# Nanobody design against a Microvirus nonstructural protein

The target was a nonstructural protein from Microvirus.

Target sequence: MNIYALKDEQASCWLPGTFMAPNDDTAMRSVSELALQQPNIPPFKYPDVFRIYKVGTFDEMHGFDFEQPLFVGTVEAVLDMALRRRKEYRAHFLETIQNANDADKEQKK

Starting nanobody, numbered sequentially along the chain: DVQLQASGGGSVQAGGSLRLSCVASQNIDRNFAPGWYRQVPGSQRERVALIFRDYTTYAGSVEGRFTISRDNAKNSIYLQMNNLKPEDSAVYYCRAVGPNEYWGQGTQVTVSS

Backbone model:
């Protein structure tokens, strides 16, 4: 398991708390899901100044191993990526519904 | 520090194409979010395109016409601009955002009717 944290690079201070994910992609997804649930907390009000870092690892044999922070991405970039994925999913979903409606109309002829 | 050099601007007729290039002084990590921004005098700088982990995002006004790409072997980021319109006339800046933020110098794009 990897350990992640958020840092405000404008204030040069860490947001309190950490979270775990098995990889960077899962960590980024967790951040984007939290933004949907809590859009008014600082990382999502000011996504251009907050960064996501991997700060260590955890395993059951060795416990927590905190390391020099490794940059994963900006909150802004992660939210933009999540929005792009949603637009692509929504467009595919609407096309699927339109195709089903066209088939229903054809069948009723 | 990463230094960015933007080039490829110029004058073109509406409907034409231009390709902007941005060369970085060192390899840009895949976790950095390189992008292109533009500014018309008297207005705020606006984001045109961003690339992050193979995902690209675009301003609505340029979607379908502009394509951002990167070439890690050349430490370069590109903006292919097709079907240019007079409203695309601006100074274009490349940006790379990691732990720190880096900006290139602007390159002028002028699209005449």

All structures and outcomes here were predicted computationally, and none has been tested experimentally.

## Design 1: E101→D

E101, in the binder's CDR3, had no steady contact with the target. With aspartate there, the design was expected to bind about as well as the parent (the best design so far), which was kept. D101 only grazed target R51, so shortening this peripheral acid probably mattered little.

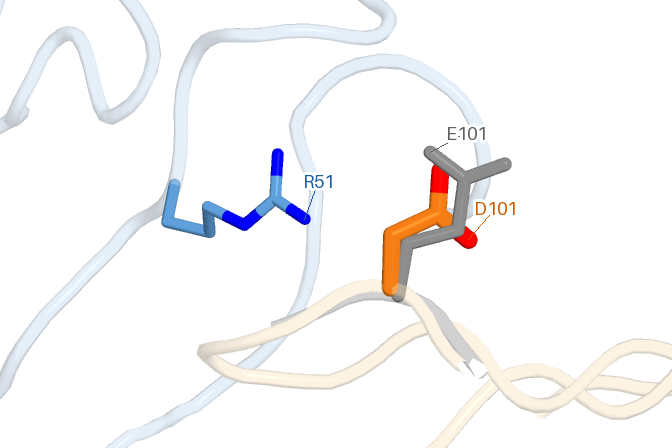
E101→D beside target R51, with the old side chain in gray, the new one in orange and the target in blue. Only one of the repeated predictions is pictured each time, with dashes for its possible hydrogen bonds; the description keeps to bonds found in a majority of the models.

## Design 2: N100→D

N100 in CDR3 lay just within reach of target R51. Predicted binding was essentially unchanged, and the parent stayed. D100 remained too marginal a contact to form a salt bridge with R51. Binder R53 gained a hydrogen bond to the backbone of target V72, without evident benefit.

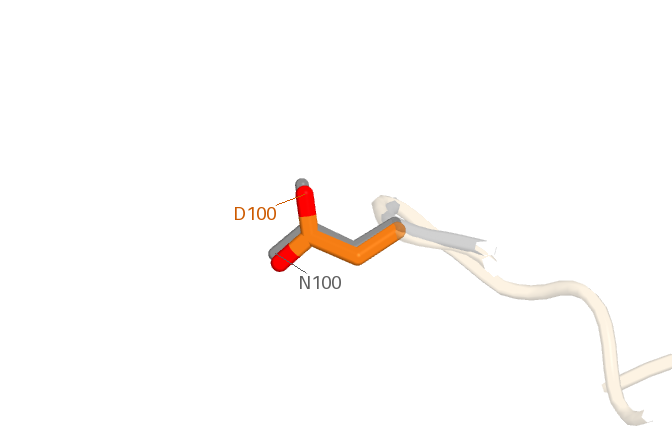
N100→D, with no target residue near enough to be drawn.

## Design 3: F52→Y

F52 in CDR2 sat against a largely nonpolar patch of target M28, G73, A77, V78 and M81. The tyrosine version was expected to be a comparable binder and was not adopted. Y52 kept that packing and hydrogen-bonded to the target V72 backbone, while the binder P99 backbone bonded to target R51. The cost of taking the hydroxyl out of water may have offset these gains.

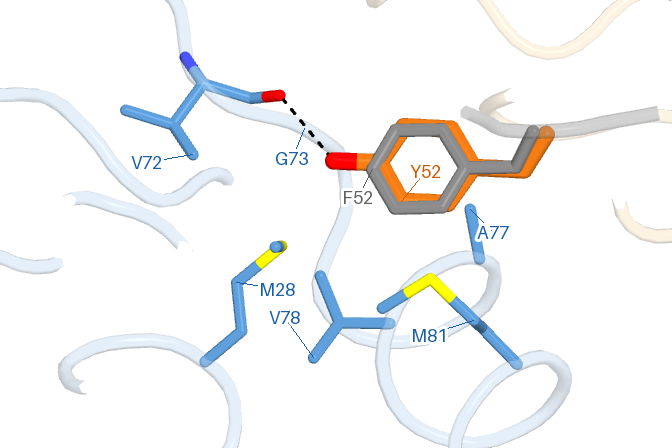
F52→Y among target M28, V72, G73, A77, V78 and M81.

## Design 4: R53→D and P99→K

R53 in CDR2 formed a salt bridge with target D24 and lay against M28, while P99 in CDR3 packed against target F71. This design was expected to be a much weaker binder and was dropped.

No reliable binding pose emerged. Aspartate would plausibly be repelled by target D24 and D25, and lysine would replace a rigid ring with a flexible, charged chain. Either could have been responsible.

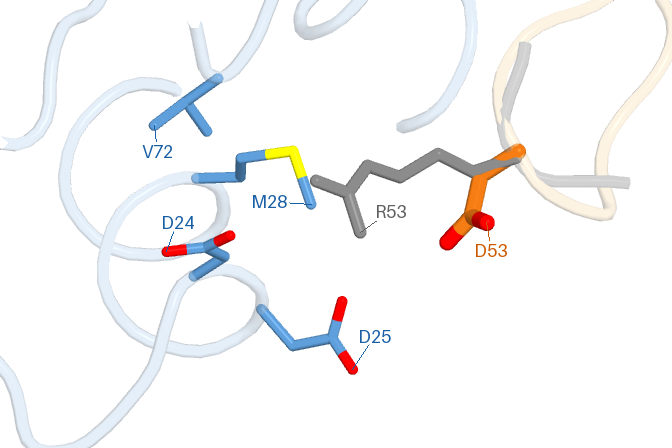
R53→D superposed on the parent's pose, with target D24, D25, M28 and V72.

## Design 5: Y55→L and G98→K

Y55 in CDR2 packed against target M81 and R85 and hydrogen-bonded to R85. The backbone of G98 in CDR3 bonded to target R51. The mutations were expected to give a weaker binder, so the parent stood.

L55 kept the packing but not the hydrogen bond, and K98 lost the R51 bond and merely brushed target F71. New contacts from binder N31, V97 and P99 did not compensate. Lysine may have distorted a loop shape that needed glycine, though the two mutations could not be separated.

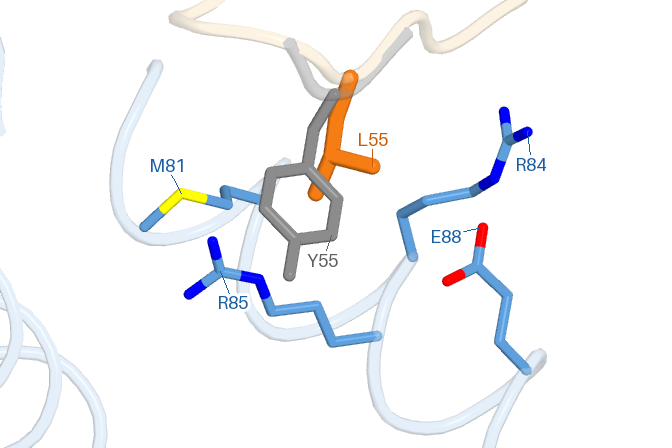
Y55→L with target M81, R84, R85 and E88.

## Design 6: N31→V and G98→Y

N31 in CDR1 hydrogen-bonded to the backbone of target F71 and rested against F71 and V72, while G98 made its backbone bond to target R51. A far weaker binder was predicted, and neither mutation was kept.

The design could not be placed on the target with confidence. Valine lacks asparagine's hydrogen-bonding amide, and tyrosine may have crowded CDR3; either or both could have disrupted binding along this target strand.

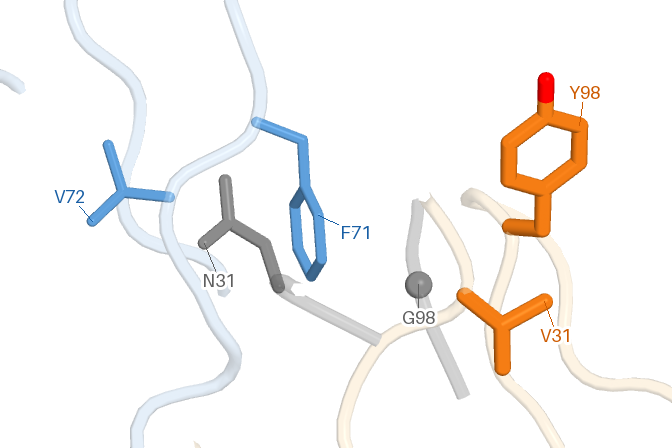
N31→V and G98→Y overlaid on the parent's pose, with target F71 and V72.

## Design 7: F32→W and N100→D

F32 in CDR1 packed against target F71, and N100 grazed target R51. The result was expected to be a stronger binder and became the parent.

W32 still met F71, D100 stayed marginal, and the binder P99 backbone gained a hydrogen bond to R51. Since N100→D alone had been neutral in design 2, tryptophan was the likelier contributor, perhaps because its larger ring covered F71 better.

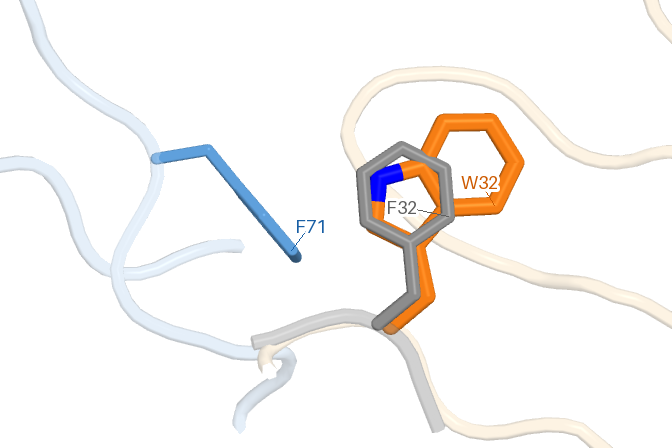
F32→W against target F71.

## Design 8: R95→G

R95, at the base of CDR3, formed a salt bridge with target E76. Without its side chain, the design was expected to be a much weaker binder and was rejected. No dependable pose was found. This single mutation suggested that the charge pair anchored the interface, although glycine could also have loosened the loop.

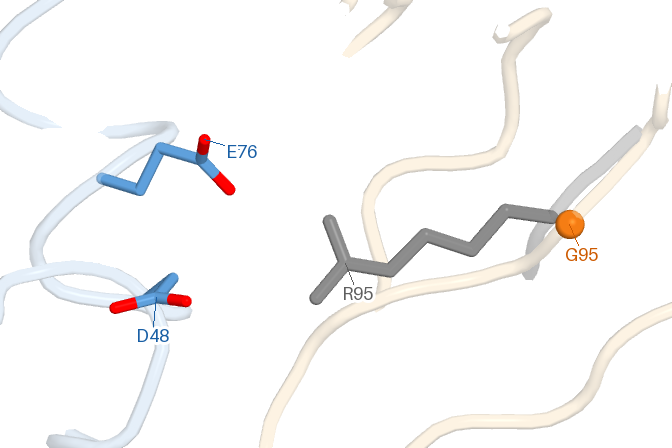
R95→G placed on the parent's pose, with target D48 and E76.

## Design 9: P34→L

P34 in CDR1 made no lasting contact with the target. Leucine was expected to make a stronger binder, and this design took over as the parent.

L34 made no steady contact either, but the interface shifted. Binder Y55 traded its hydrogen bond to target R85 for bonds to the side chain and backbone of D80, and binder R53 bonded to the target V72 backbone. Binder R47 lost its salt bridge to target E76, and binder L50 lost its packing against A77. The effect was probably indirect, through the nanobody's own backbone or internal packing.

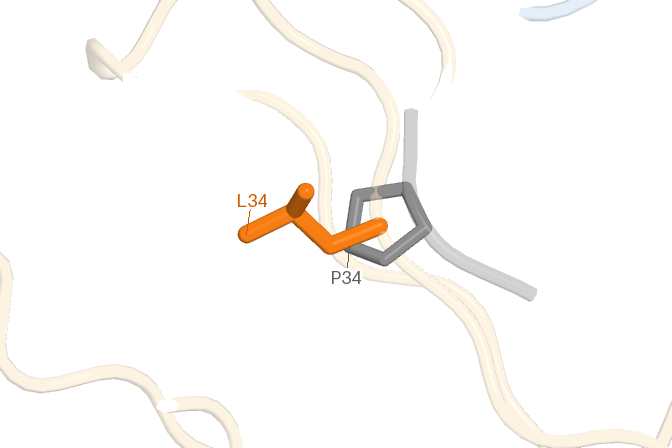
P34→L, with no target residue close enough to appear.

## Design 10: Y55→R and G98→A

Y55 now hydrogen-bonded to target D80 and packed against D80, M81 and R84, while G98 still bonded to target R51. Predicted binding fell sharply, and the parent was retained.

R55 kept only the M81 packing and brought a positive charge near target R85. A98 lost the R51 bond, and binder W32 came away from target F71, despite extra packing by binder L50 and T57. Charge repulsion and a displaced CDR3 were both plausible causes.

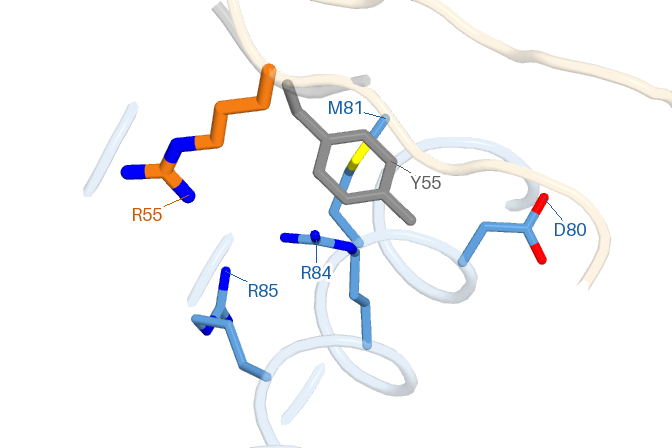
Y55→R with target D80, M81, R84 and R85.

## Design 11: Y55→N and V97→Y

Y55 lay along the target helix at D80, M81 and R84, and V97 in CDR3 rested on target T74. The pair was expected to produce a far weaker binder and was discarded.

N55 touched only M81, while Y97 stayed on T74. Binder R53 lost its salt bridges to target D24 and D25, and binder N31 left target V72, although binder R47 regained target E76. Asparagine may have been too small to cover the helix, or tyrosine too bulky at 97.

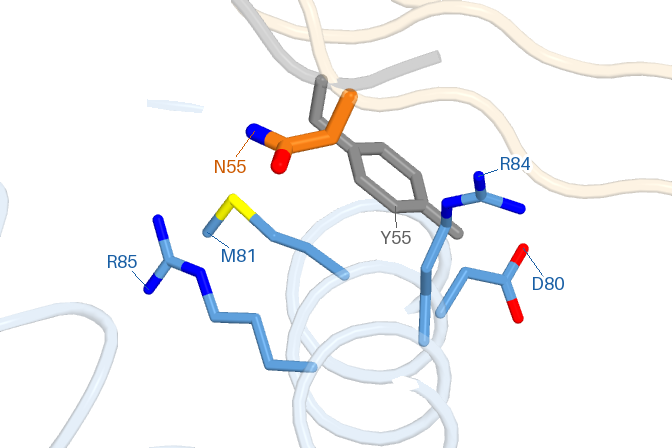
Y55→N with target D80, M81, R84 and R85.

## Design 12: A33→L and Y55→F

A33 in CDR1 lightly touched target T74 and A77, and Y55 both packed against the helix and bonded to target D80. The design was expected to be neither a stronger nor a weaker binder, so the parent remained.

L33 reached target E76 and A77, and F55 packed against M81 and R85. Binder T57 took up a hydrogen bond to D80, while binder F52 lost target V78 and binder R53 lost its V72 bond. Gains and losses apparently balanced.

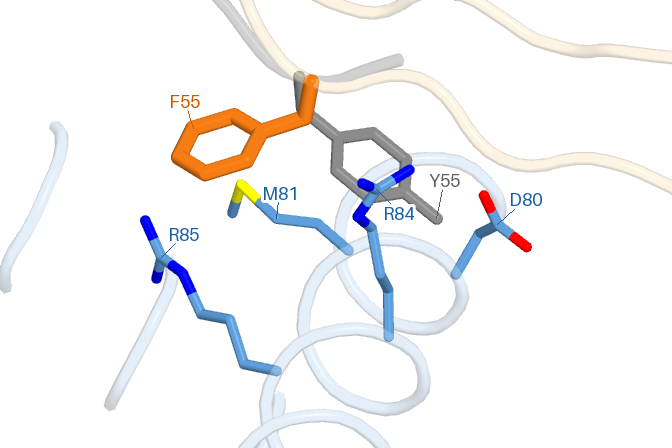
Y55→F with target D80, M81, R84 and R85.

## Design 13: Y55→F

This mutation removed only the hydroxyl of Y55, the residue hydrogen-bonded to target D80. Expected binding held level, and tyrosine was kept. F55 lost the hydrogen bonds but still packed against target D80, M81 and R84, which suggested that the ring did most of the work.

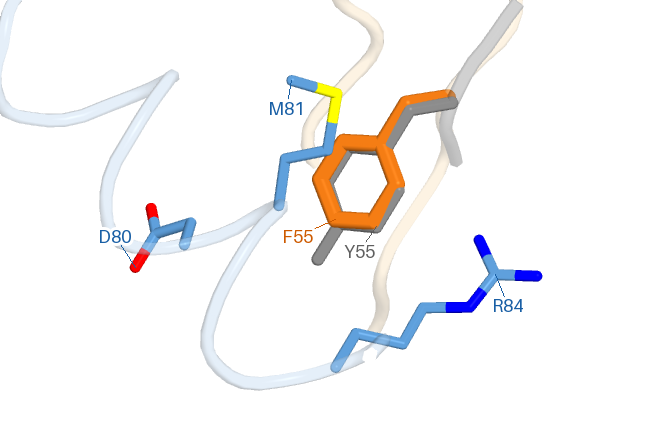
Y55→F with target D80, M81 and R84.

## Design 14: L50→D and G98→A

L50 in CDR2 packed against target D80, and the G98 backbone bonded to target R51. A much weaker binder was expected, and both mutations were abandoned.

D50 put a negative charge beside D80, and binder R47 lost its salt bridge there. Binder R53 also lost target D24. As in design 10, A98 gave up the R51 bond and binder W32 left target F71. That repetition implicated alanine, though repulsion at position 50 probably contributed too.

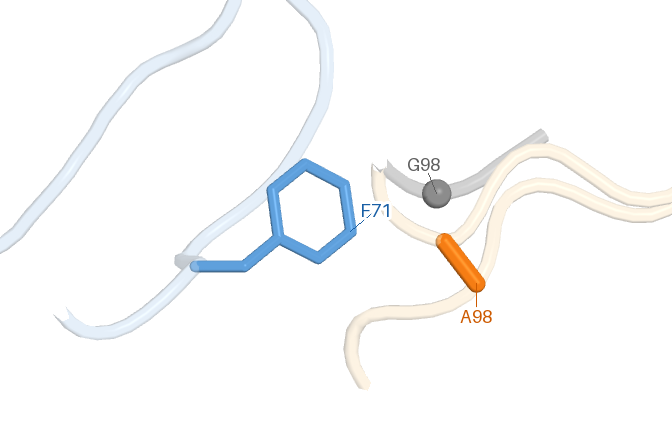
G98→A next to target F71.

## Design 15: D29→P and T57→G

D29 in CDR1 had no stable target contact, and T57 in CDR2 skimmed target D80 and R84. Together the mutations were expected to yield a stronger binder, which became the new parent.

P29 stayed off the target, and G57 barely reached D80. Binder R47 recovered its salt bridge to target E76, and binder L50 its packing against A77. Binder N31 lost target V72, and binder R53 lost its bridges to target D24 and D25. Proline may have stiffened CDR1, or glycine eased the fit against the helix, but the contacts did not settle this.

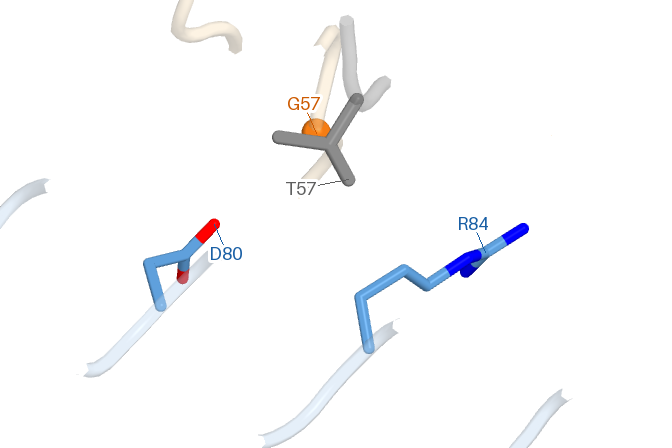
T57→G near target D80 and R84.

## Design 16: D100→N

D100, at the fringe of target R51, was returned to asparagine. The predicted binding did not appreciably change, so the parent kept aspartate. N100 grazed R51 just as lightly, again suggesting that charge here mattered little.

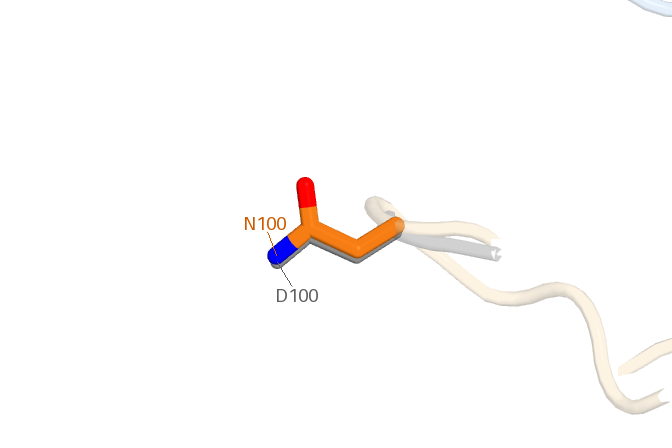
D100→N, with no target residue within drawing distance.

## What the predictions favored

Design 15 was the best overall, carrying D29→P, F32→W, P34→L, T57→G and N100→D. It had a confidently modelled interface and was expected to be a far stronger binder than the starting nanobody.

Final sequence: DVQLQASGGGSVQAGGSLRLSCVASQNIPRNWALGWYRQVPGSQRERVALIFRDYTGYAGSVEGRFTISRDNAKNSIYLQMNNLKPEDSAVYYCRAVGPDEYWGQGTQVTVSS

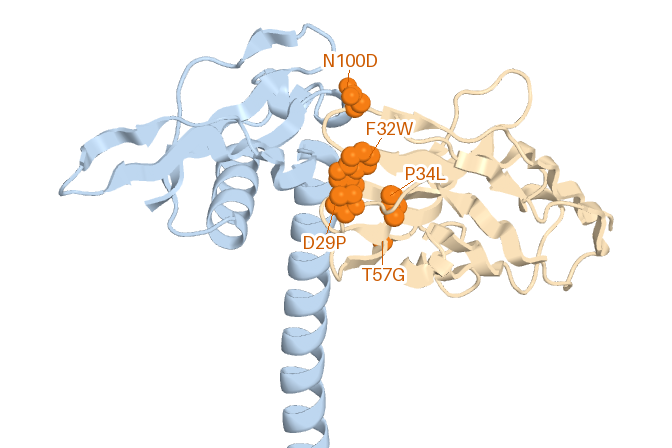
The final complex, with the target in pale blue, the binder in pale orange and the mutated side chains as orange spheres.

Along the target helix, the predictions favored positive binder residues facing the acids: R95 at E76, the best-supported anchor, and R47 at E76 and D80. Binder E63 paired with target R84, though it was never varied. Aromatic rings, either phenylalanine or tyrosine, suited position 52 over the M28, A77, V78 and M81 patch and position 55 along D80, M81 and R84. Nonpolar L50 covered A77 and D80.

Around target F71, the preferred binder offered a large aromatic at 32, an amide at 31 and proline at 99, with V97 on target T74 and the G98 and P99 backbones bonded to target R51. Binder R53 touched target M28 and V72, and its salt bridges appeared dispensable. Positions off the interface, notably 34, also mattered, whereas the swaps at 100 and 101 made little difference.

The predictions argued against removing R95, replacing G98, losing the ring at 55, or placing like charges together, as with acids at 50 or 53 and arginine at 55. Apart from R95, these warnings came from paired mutations and were less certain.